Scientist: The target is a surface antigen domain-containing protein from Gallaecimonas: MQPKTMTPQNQAICAQSLALTKALQRLASQGVQILAAETGNTRPVITVLRPGKKLACEAVSVSCRANGRLTNKKVARYGGCLVQWQEERA

The starting nanobody, numbered sequentially like the target, is: QVQLQESGGGLVQAGGSLRLSCAASERTFSNYNVGWFRQAPGREREFLAQINSSGTEEYYAESVKDRTTISRDNAKNTVYLEMNNLNADDTGIYFCAAGSSSYGLFPGDYDYWGQGTQVTVSS

Predicted complex (target, then binder):
């Protein structure tokens, strides 16, 4: 039953796209500035400039270390997706 | 299928350091992101740190970021957690977990779990 282009990976990406589309539309309708969206992982990840009040209250703070630099991020669950944004120092 | 085994737990002195290892026999372990969680009695599992499969990105819970380091050695199929300046609130069972999710901050983001290793901090 598998079409030539419908591998398990492609099925996962297609399923993620529905959740991603709904989440993007809701965030956009709330006036949230969306910077990026991606699939390919277990669930979609949406990067925003600044969250709405509700997302900010539900977020978990995470520090990310890459290339010797430590940056702070906030991450929240939203509609089957993850929404992330960075916090500026100072 | 990945089978994980934590080691390095036990009794530690307050102000001391914790060094845990998470090892797997399956070579596919190097393809997974690995997280560390802990669970104090009567509480839910708490995210501590995650390292991506290549070891190029490390994520830390804010509450422990200043005293915690996660690292991995894919040649040895092992992930390590170091935590310094321990106190009584660090007592609990420490778990490693493997999964494919980016930002695996929640237990449900992981597919495979070790059995846990007890860490007890005394004064």
């Amino acid at each position: 039953m598998q079409p030539k282009t419908m591998t398990p990976q492609n099925q996962a990406i297609c399923a993620q796209s529905l959740a991603l589309t709904k989440a993007l539309q809701r965030l956009a309708s709330q006036g949230v500035q969306i910077l990026a969206a991606e699939t390919g992982n277990t669930r979609p990840v949406i990067t925003v400039l600044r969250p709405g009040k509700k997302l900010a209250c539900e977020a978990v703070s995470v520090s990310c270390r890459a290339n010797g630099r430590l940056t702070n991020k906030k991450v929240a669950r939203y509609g089957g997706c993850l929404v992330q944004w960075q916090e500026e120092r100072a | 299928q990945v089978q994980l085994q934590e080691s390095g737990g036990g009794l530690v002195q307050a102000g001391g350091s914790l060094r845990l290892s998470c090892a797997a026999s399956e070579r596919t372990f190097s393809n997974y992101n690995v997280g560390w969680f802990r669970q104090a009695p009567g509480r839910e599992r708490e995210f501590l740190a995650q390292i991506n499969s290549s070891g190029t990105e490390e994520y830390y819970a804010e509450s422990v970021k200043d005293r915690t380091t996660i690292s991995r050695d894919n040649a040895k199929n092992t992930v390590y957690l170091e935590m310094n300046n321990l106190n009584a609130d660090d007592t609990g069972i420490y778990f490693c977990a493997a999964g494919s999710s980016s930002y695996g901050l929640f237990p449900g983001d992981y597919d495979y779990w070790g059995q846990g290793t007890q860490v007890t901090v005394s004064s």

All structures and binding changes here are computed predictions, not measurements.

Does tyrosine in place of the binder's Phe106 improve affinity?

Colleague: No, predicted affinity is steady. In CDR3, the phenylalanine rests against the target's Arg77. Tyrosine keeps that contact and also reaches Leu82, so the extra hydroxyl seems tolerated without being useful.

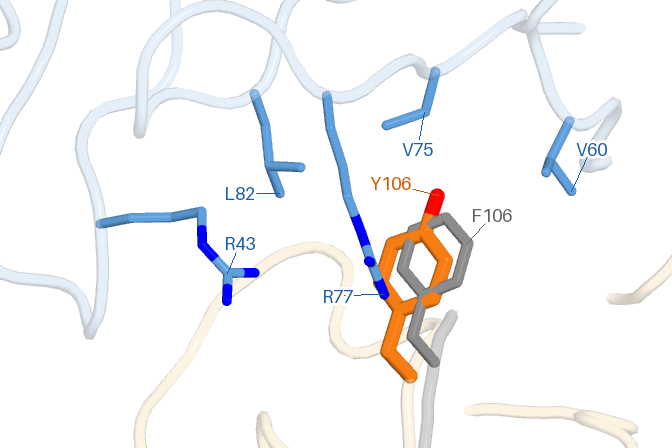
Tyrosine in place of Phe106, with the old side chain gray, the new one orange and target residues, including Arg77 and Leu82, blue. Dashes in these pictures mark polar contacts in a single prediction; the discussion ignores those that don't recur across predictions.

Scientist: Does leucine in place of Ser100 compromise recognition?

Colleague: No, predicted recognition is unaffected. This CDR3 serine only grazes the target's Asn41. Leucine forms a backbone hydrogen bond with it, but its hydrophobic side chain finds nothing to settle against.

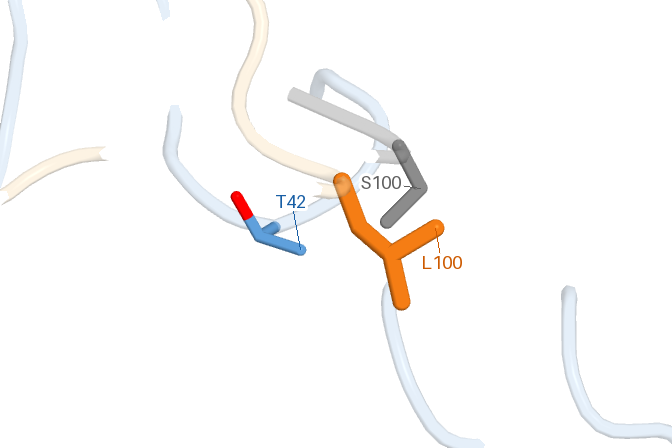
Leucine in place of Ser100, with target Thr42.

Scientist: With glycine in place of Ser101 and asparagine in place of Asp109, do we lose affinity?

Colleague: Yes, predicted affinity falls, and no reliable pose emerges. In CDR3, Ser101 hydrogen-bonds to the target's Thr42, and Asp109 forms a salt bridge with its Arg43. The mutations remove both the hydroxyl and the charge facing that loop, so either could be responsible.

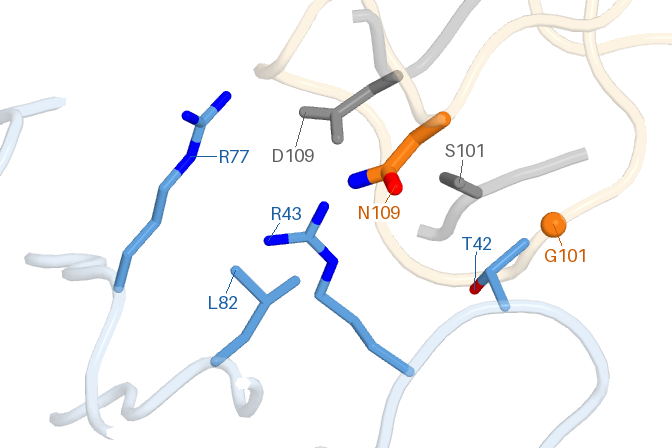
Glycine in place of Ser101 and asparagine in place of Asp109, with target Thr42 and Arg43.

Scientist: Is a variant with phenylalanine in place of Tyr103 and alanine in place of Pro107 a stronger binder than the current lead?

Colleague: No, it is predicted to be equivalent. Tyr103, in CDR3, lies against the target's Val45, Lys73, Leu82 and Gln84, hydrogen-bonding to the lysine and glutamine. Phenylalanine gives up those bonds and moves onto target Val62 and Val75, so hydrophobic contact may compensate. Neither residue at 107 makes a lasting contact.

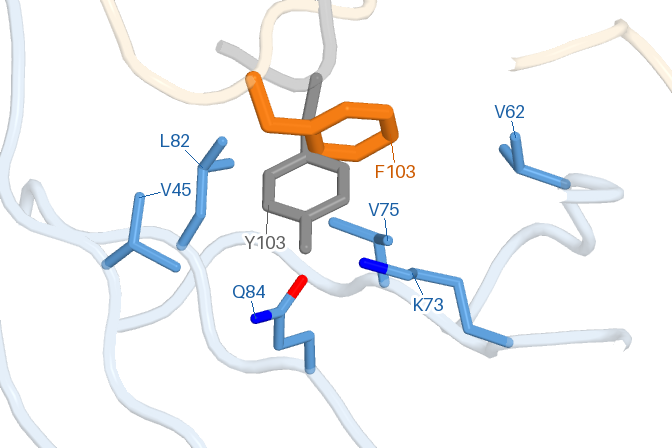
Phenylalanine in place of Tyr103, with target Val62, Lys73, Val75 and Gln84.

Scientist: Would you expect serine in place of Thr56 to destabilise the complex?

Colleague: No, predicted stability stays the same. Both residues, in CDR2, merely brush the target's Arg65, Ala66 and Asn67, so threonine's methyl group probably contributes little.

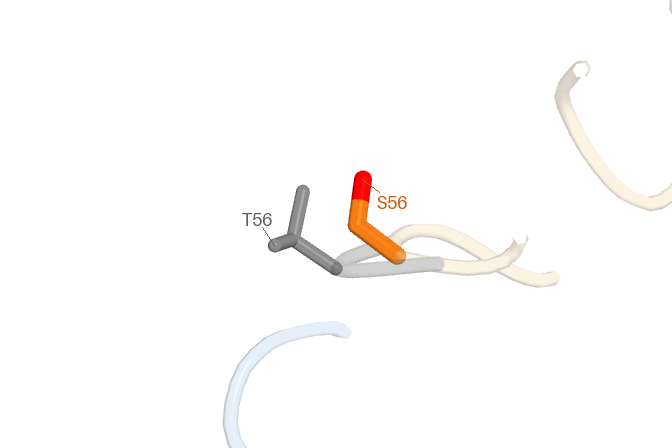
Serine in place of Thr56, with no target residue close enough to draw.

Scientist: Does aspartate in place of Ser102 improve affinity?

Colleague: No, modelled affinity holds steady. This CDR3 serine skims the target's Asn41, and aspartate skims Gly40 and Leu82 as well. The new charge gains no salt bridge.

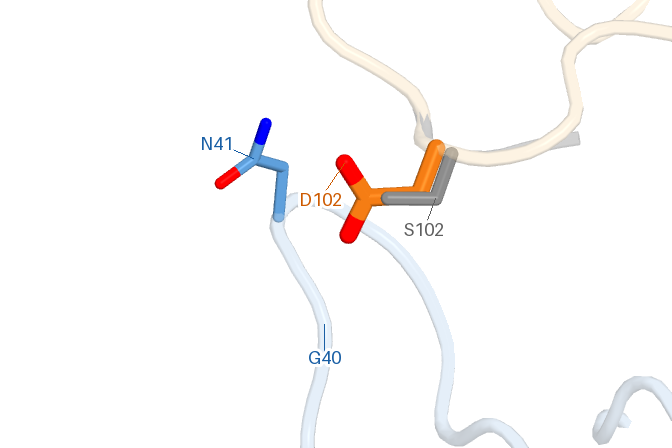
Aspartate in place of Ser102, with target Gly40 and Asn41.

Scientist: Do serine in place of Glu57 and threonine in place of Ser101 compromise recognition?

Colleague: Yes, predicted recognition suffers, and the binder's placement becomes uncertain. Glu57, in CDR2, only lightly touches the target's Arg65 and Ala66, while Ser101 bonds to target Thr42. Threonine keeps a hydroxyl, but its branching might fit poorly there. The lost glutamate charge could also be the cause.

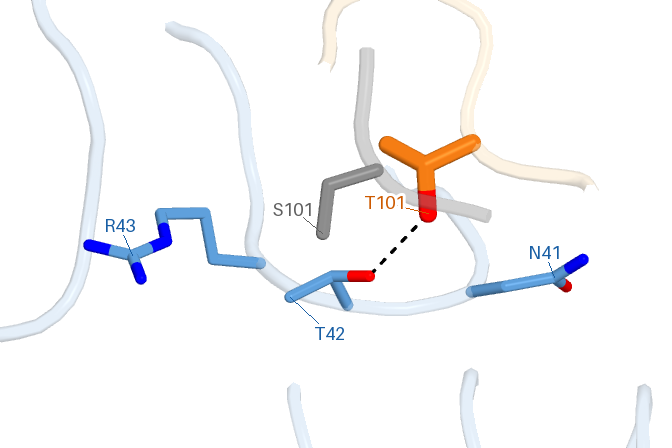
Threonine in place of Ser101, with target Asn41, Thr42 and Arg43.

Scientist: With tryptophan in place of Tyr103, do we lose affinity?

Colleague: No, predicted affinity is kept. The larger ring shifts onto the target's Val62 and Val75, keeping the hydrogen bond to Gln84 but not Lys73. Binder Tyr60 and Ser100 gain bonds to target Arg65 and Asn41 respectively, while Ser101 loses its bond to Thr42. These exchanges apparently balance.

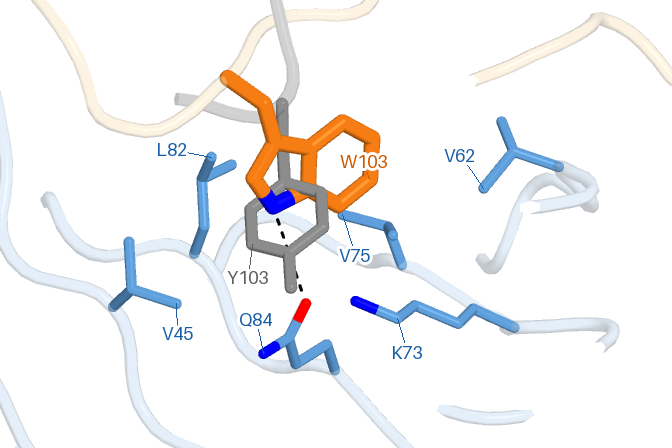
Tryptophan in place of Tyr103, with target Val62, Val75 and Gln84.

Scientist: Does serine in place of Tyr103 give a stronger binder than the current lead?

Colleague: No, it is predicted to be weaker, with no dependable pose. Serine offers a hydroxyl but is probably too small and polar to cover the target surface around Val45 and Leu82. That suggests hydrophobic bulk matters here.

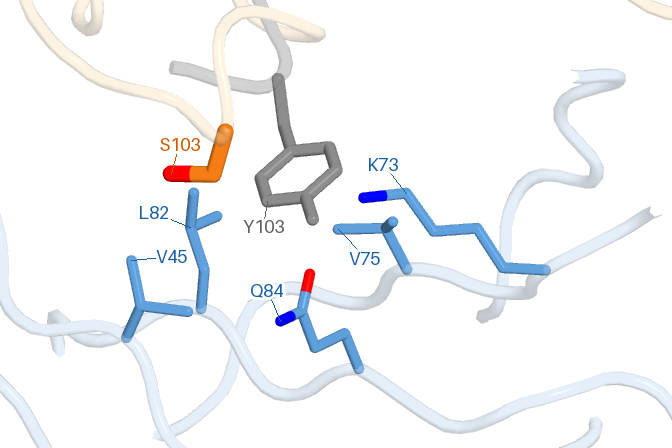
Serine in place of Tyr103, with target Val45, Lys73, Leu82 and Gln84.

Scientist: Would you expect glutamine in place of Phe106 to destabilise the complex?

Colleague: Yes, the complex is predicted to be less stable, and its arrangement is unclear. A flat ring can lie along the target's Arg77, as phenylalanine and tyrosine both do. A flexible, polar glutamine is presumably a poor substitute.

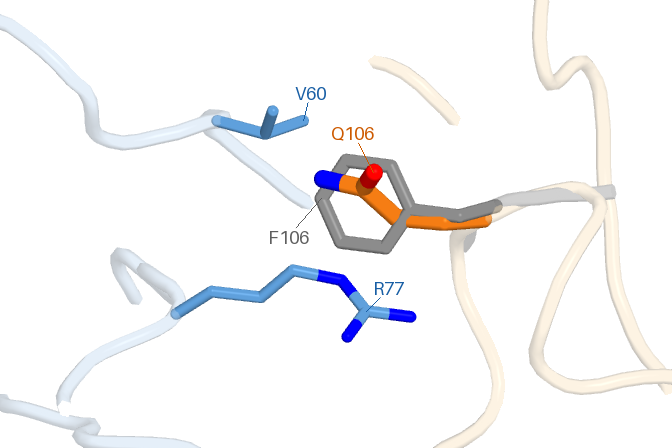
Glutamine in place of Phe106, with target Val60 and Arg77.

Scientist: Does isoleucine in place of Tyr103 improve affinity?

Colleague: Yes, predicted affinity improves, and this becomes the current lead. Isoleucine sits against the target's Val75 and Gln84 without either of tyrosine's hydrogen bonds, and binder Tyr59 now bonds to target Lys73. A compact hydrophobic side chain may fit this strand surface better than a ring, while supplying the bulk serine lacks.

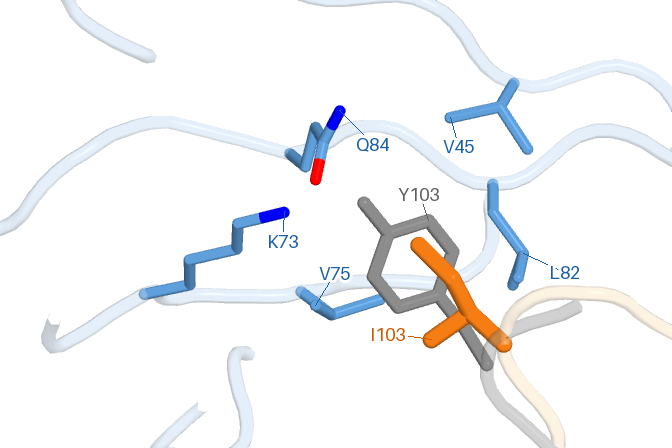
Isoleucine in place of Tyr103, with target Lys73, Val75 and Gln84.

Scientist: On that new lead, does glycine in place of Leu105 compromise recognition?

Colleague: Yes, modelled recognition is compromised. This CDR3 leucine covers the target's Val62 and Val75, whereas glycine makes no stable contact. Binder Phe106 picks up target Val75 and Leu82, but apparently cannot replace the missing hydrophobic side chain.

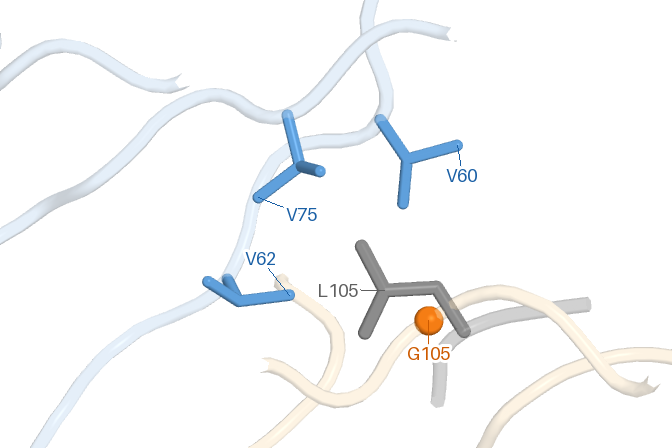
Glycine in place of Leu105, with target Val60, Val62 and Val75.

Scientist: With glutamine in place of Tyr59, do we lose affinity?

Colleague: Yes, predicted affinity falls. Tyr59, in CDR2, lies against the target's Val62, Cys64 and Lys73, hydrogen-bonding to the lysine. Glutamine keeps only the first two contacts. Gains elsewhere, including a backbone bond between binder Glu62 and target Ser61, do not make up the difference.

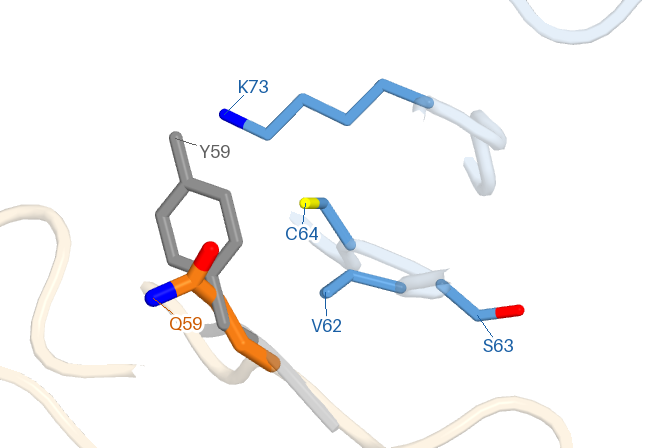
Glutamine in place of Tyr59, with target Val62, Cys64 and Lys73.

Scientist: Does arginine in place of Tyr59 give a stronger binder than the current lead?

Colleague: No, it too is predicted to be weaker. It keeps the target's Val62 and Cys64 but loses Lys73, although binder Ile103 gains target Val45. Like charges may repel, but neutral glutamine also does worse, so the missing aromatic side chain is the simpler inference.

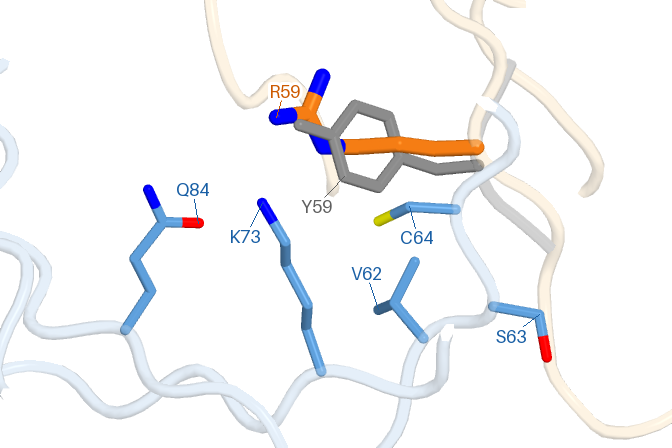
Arginine in place of Tyr59, with target Val62, Cys64 and Lys73.

Scientist: Would you expect valine in place of Leu105 to destabilise the complex?

Colleague: No, it is predicted to stabilise it, and joins Ile103 in the current lead. Valine keeps the target's Val75 and releases Val62, which the binder's framework Phe47 now contacts. Binder Phe106 also gains target Leu82. The shorter side chain may let its neighbours settle closer while, unlike glycine, preserving hydrophobic contact.

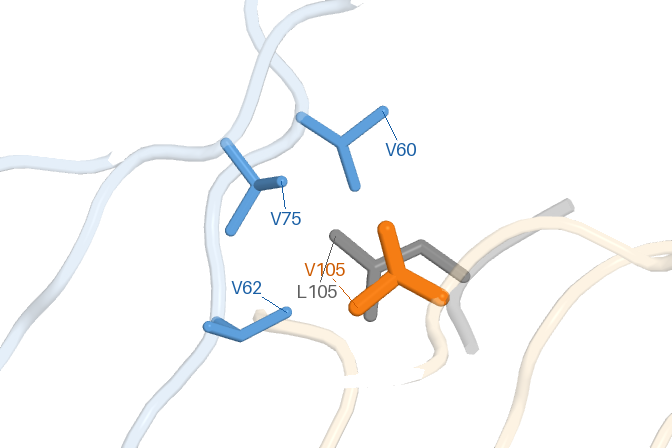
Valine in place of Leu105, with target Val60, Val62 and Val75.

Scientist: From there, does glycine in place of Ser102 improve affinity?

Colleague: No, predicted affinity is steady. In this lead, Ser102 hydrogen-bonds to the target's Asn41, whereas glycine just grazes Val45 and Gln84. Binder Gly99 and Ser101 take over bonding to Asn41, which may compensate. The bond from binder Tyr59 to target Lys73 also disappears, as does Glu58's packing against target Arg65.

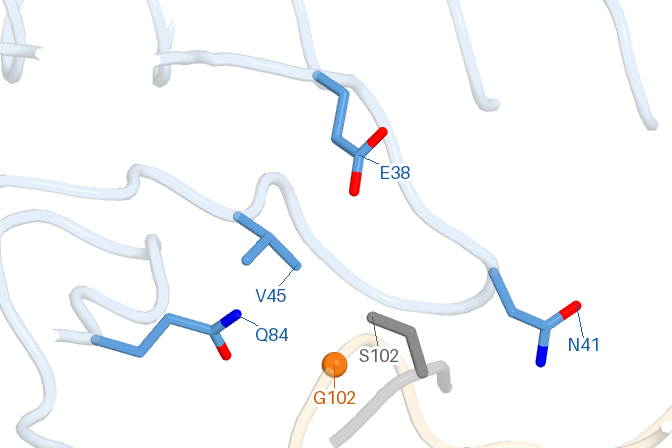
Glycine in place of Ser102, with target Asn41, Val45 and Gln84.

Scientist: Does aspartate in place of Ser54 compromise recognition?

Colleague: No, predicted recognition is unaffected. Neither residue at this CDR2 position holds on to the target. Binder Tyr59 again loses its bond to target Lys73, which suggests that bond alone does not explain tyrosine's value.

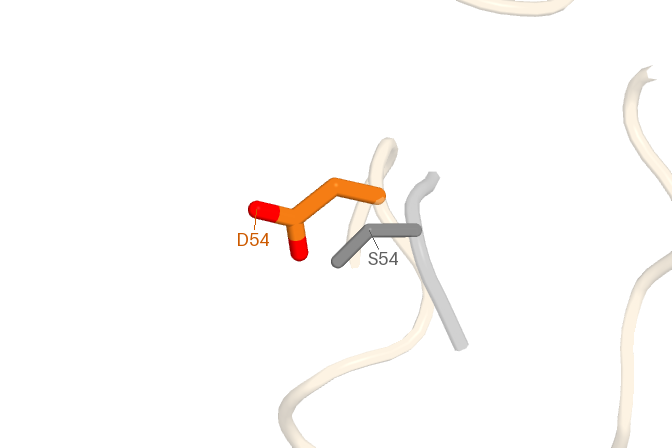
Aspartate in place of Ser54, with no target residue close enough to draw.

Scientist: With methionine in place of Ser102 and tyrosine in place of Phe106, do we lose affinity?

Colleague: Yes, computed affinity falls. Methionine keeps the backbone bond to the target's Asn41 but loses serine's other one, and binder Tyr59 lets go of target Lys73. Tyrosine keeps phenylalanine's contacts with target Val60, Arg77 and Leu82. Similar bond losses are tolerated with Gly102, so the contacts don't explain the drop. Tyr106 alone is neutral only as tested in the starting design, so neither mutation can be singled out.

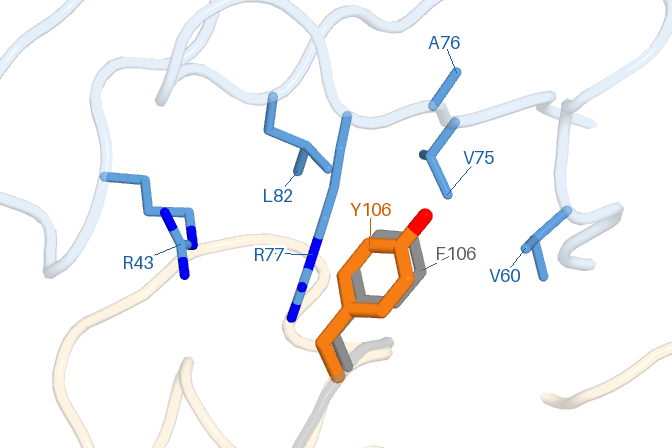
Tyrosine in place of Phe106, with target Val60, Arg77 and Leu82.

Scientist: Is a variant with asparagine in place of both Ser100 and Ser101 a stronger binder than the current lead?

Colleague: Yes, it is predicted to be stronger, and both mutations are kept. Position 100 still only skirts the target's loop at Gly40 and Asn41, now brushing Thr42 too. Where Ser101 bonds only to Thr42, Asn101 lies against Asn41, Thr42 and Arg43 and bonds to the backbone of the latter two. Binder Asp109 loses a backbone bond to Thr42. An amide suits exposed backbone, which may explain the gain, but this step does not separate the two mutations.

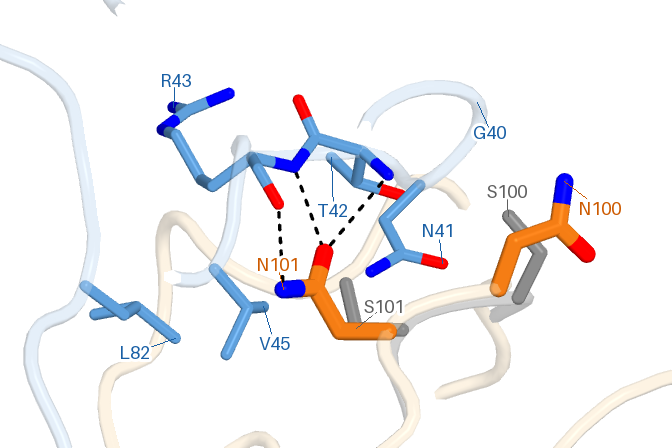
Asparagine in place of Ser100 and Ser101, with target Asn41, Thr42 and Arg43.

Scientist: Which design is best overall?

Colleague: That one, carrying Asn100, Asn101, Ile103 and Val105. It is predicted to bind far better than the starting nanobody, though confidence in its interface is only moderate.

Its sequence is: QVQLQESGGGLVQAGGSLRLSCAASERTFSNYNVGWFRQAPGREREFLAQINSSGTEEYYAESVKDRTTISRDNAKNTVYLEMNNLNADDTGIYFCAAGNNSIGVFPGDYDYWGQGTQVTVSS

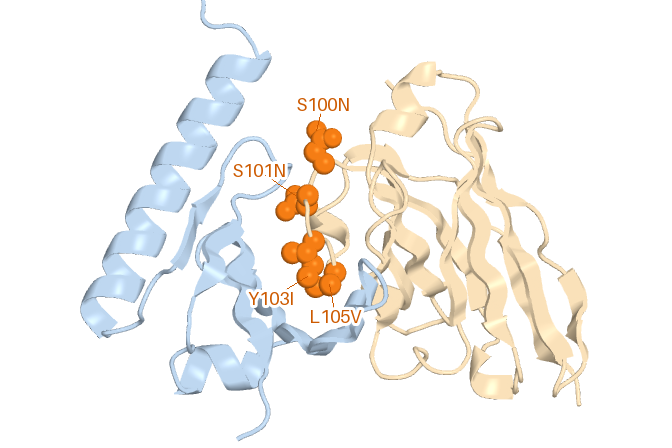
The whole final complex, with the target pale blue, the binder pale orange and side chains that differ from the start as orange spheres.

Scientist: What does this target want from a binder?

Colleague: The predictions favor hydrophobic cover of its strands around Val60 and Val75, with compact, branched side chains at binder positions 103 and 105. They favor aromatic rings at 106, against target Arg77 and Leu82, and at 59, beside target Cys64 and Lys73.

Polar contacts flank that patch. Binder Glu58 and Tyr60 pair backbone to backbone with target Arg65 and Ser63, and Glu58 adds a salt bridge, though neither position is varied. The target's loop from Asn41 to Arg43 appears to suit hydrogen-bonding partners, with the asparagine pair at 100 and 101 the best option tried.

The predictions argue against shrinking 103 to serine or 105 to glycine, and against trading the rings at 59 or 106 for flexible polar side chains. Glycine or threonine at 101 and methionine at 102 call for caution, though each is tried only alongside another mutation. The peripheral substitutions at 54 and 56 make little predicted difference.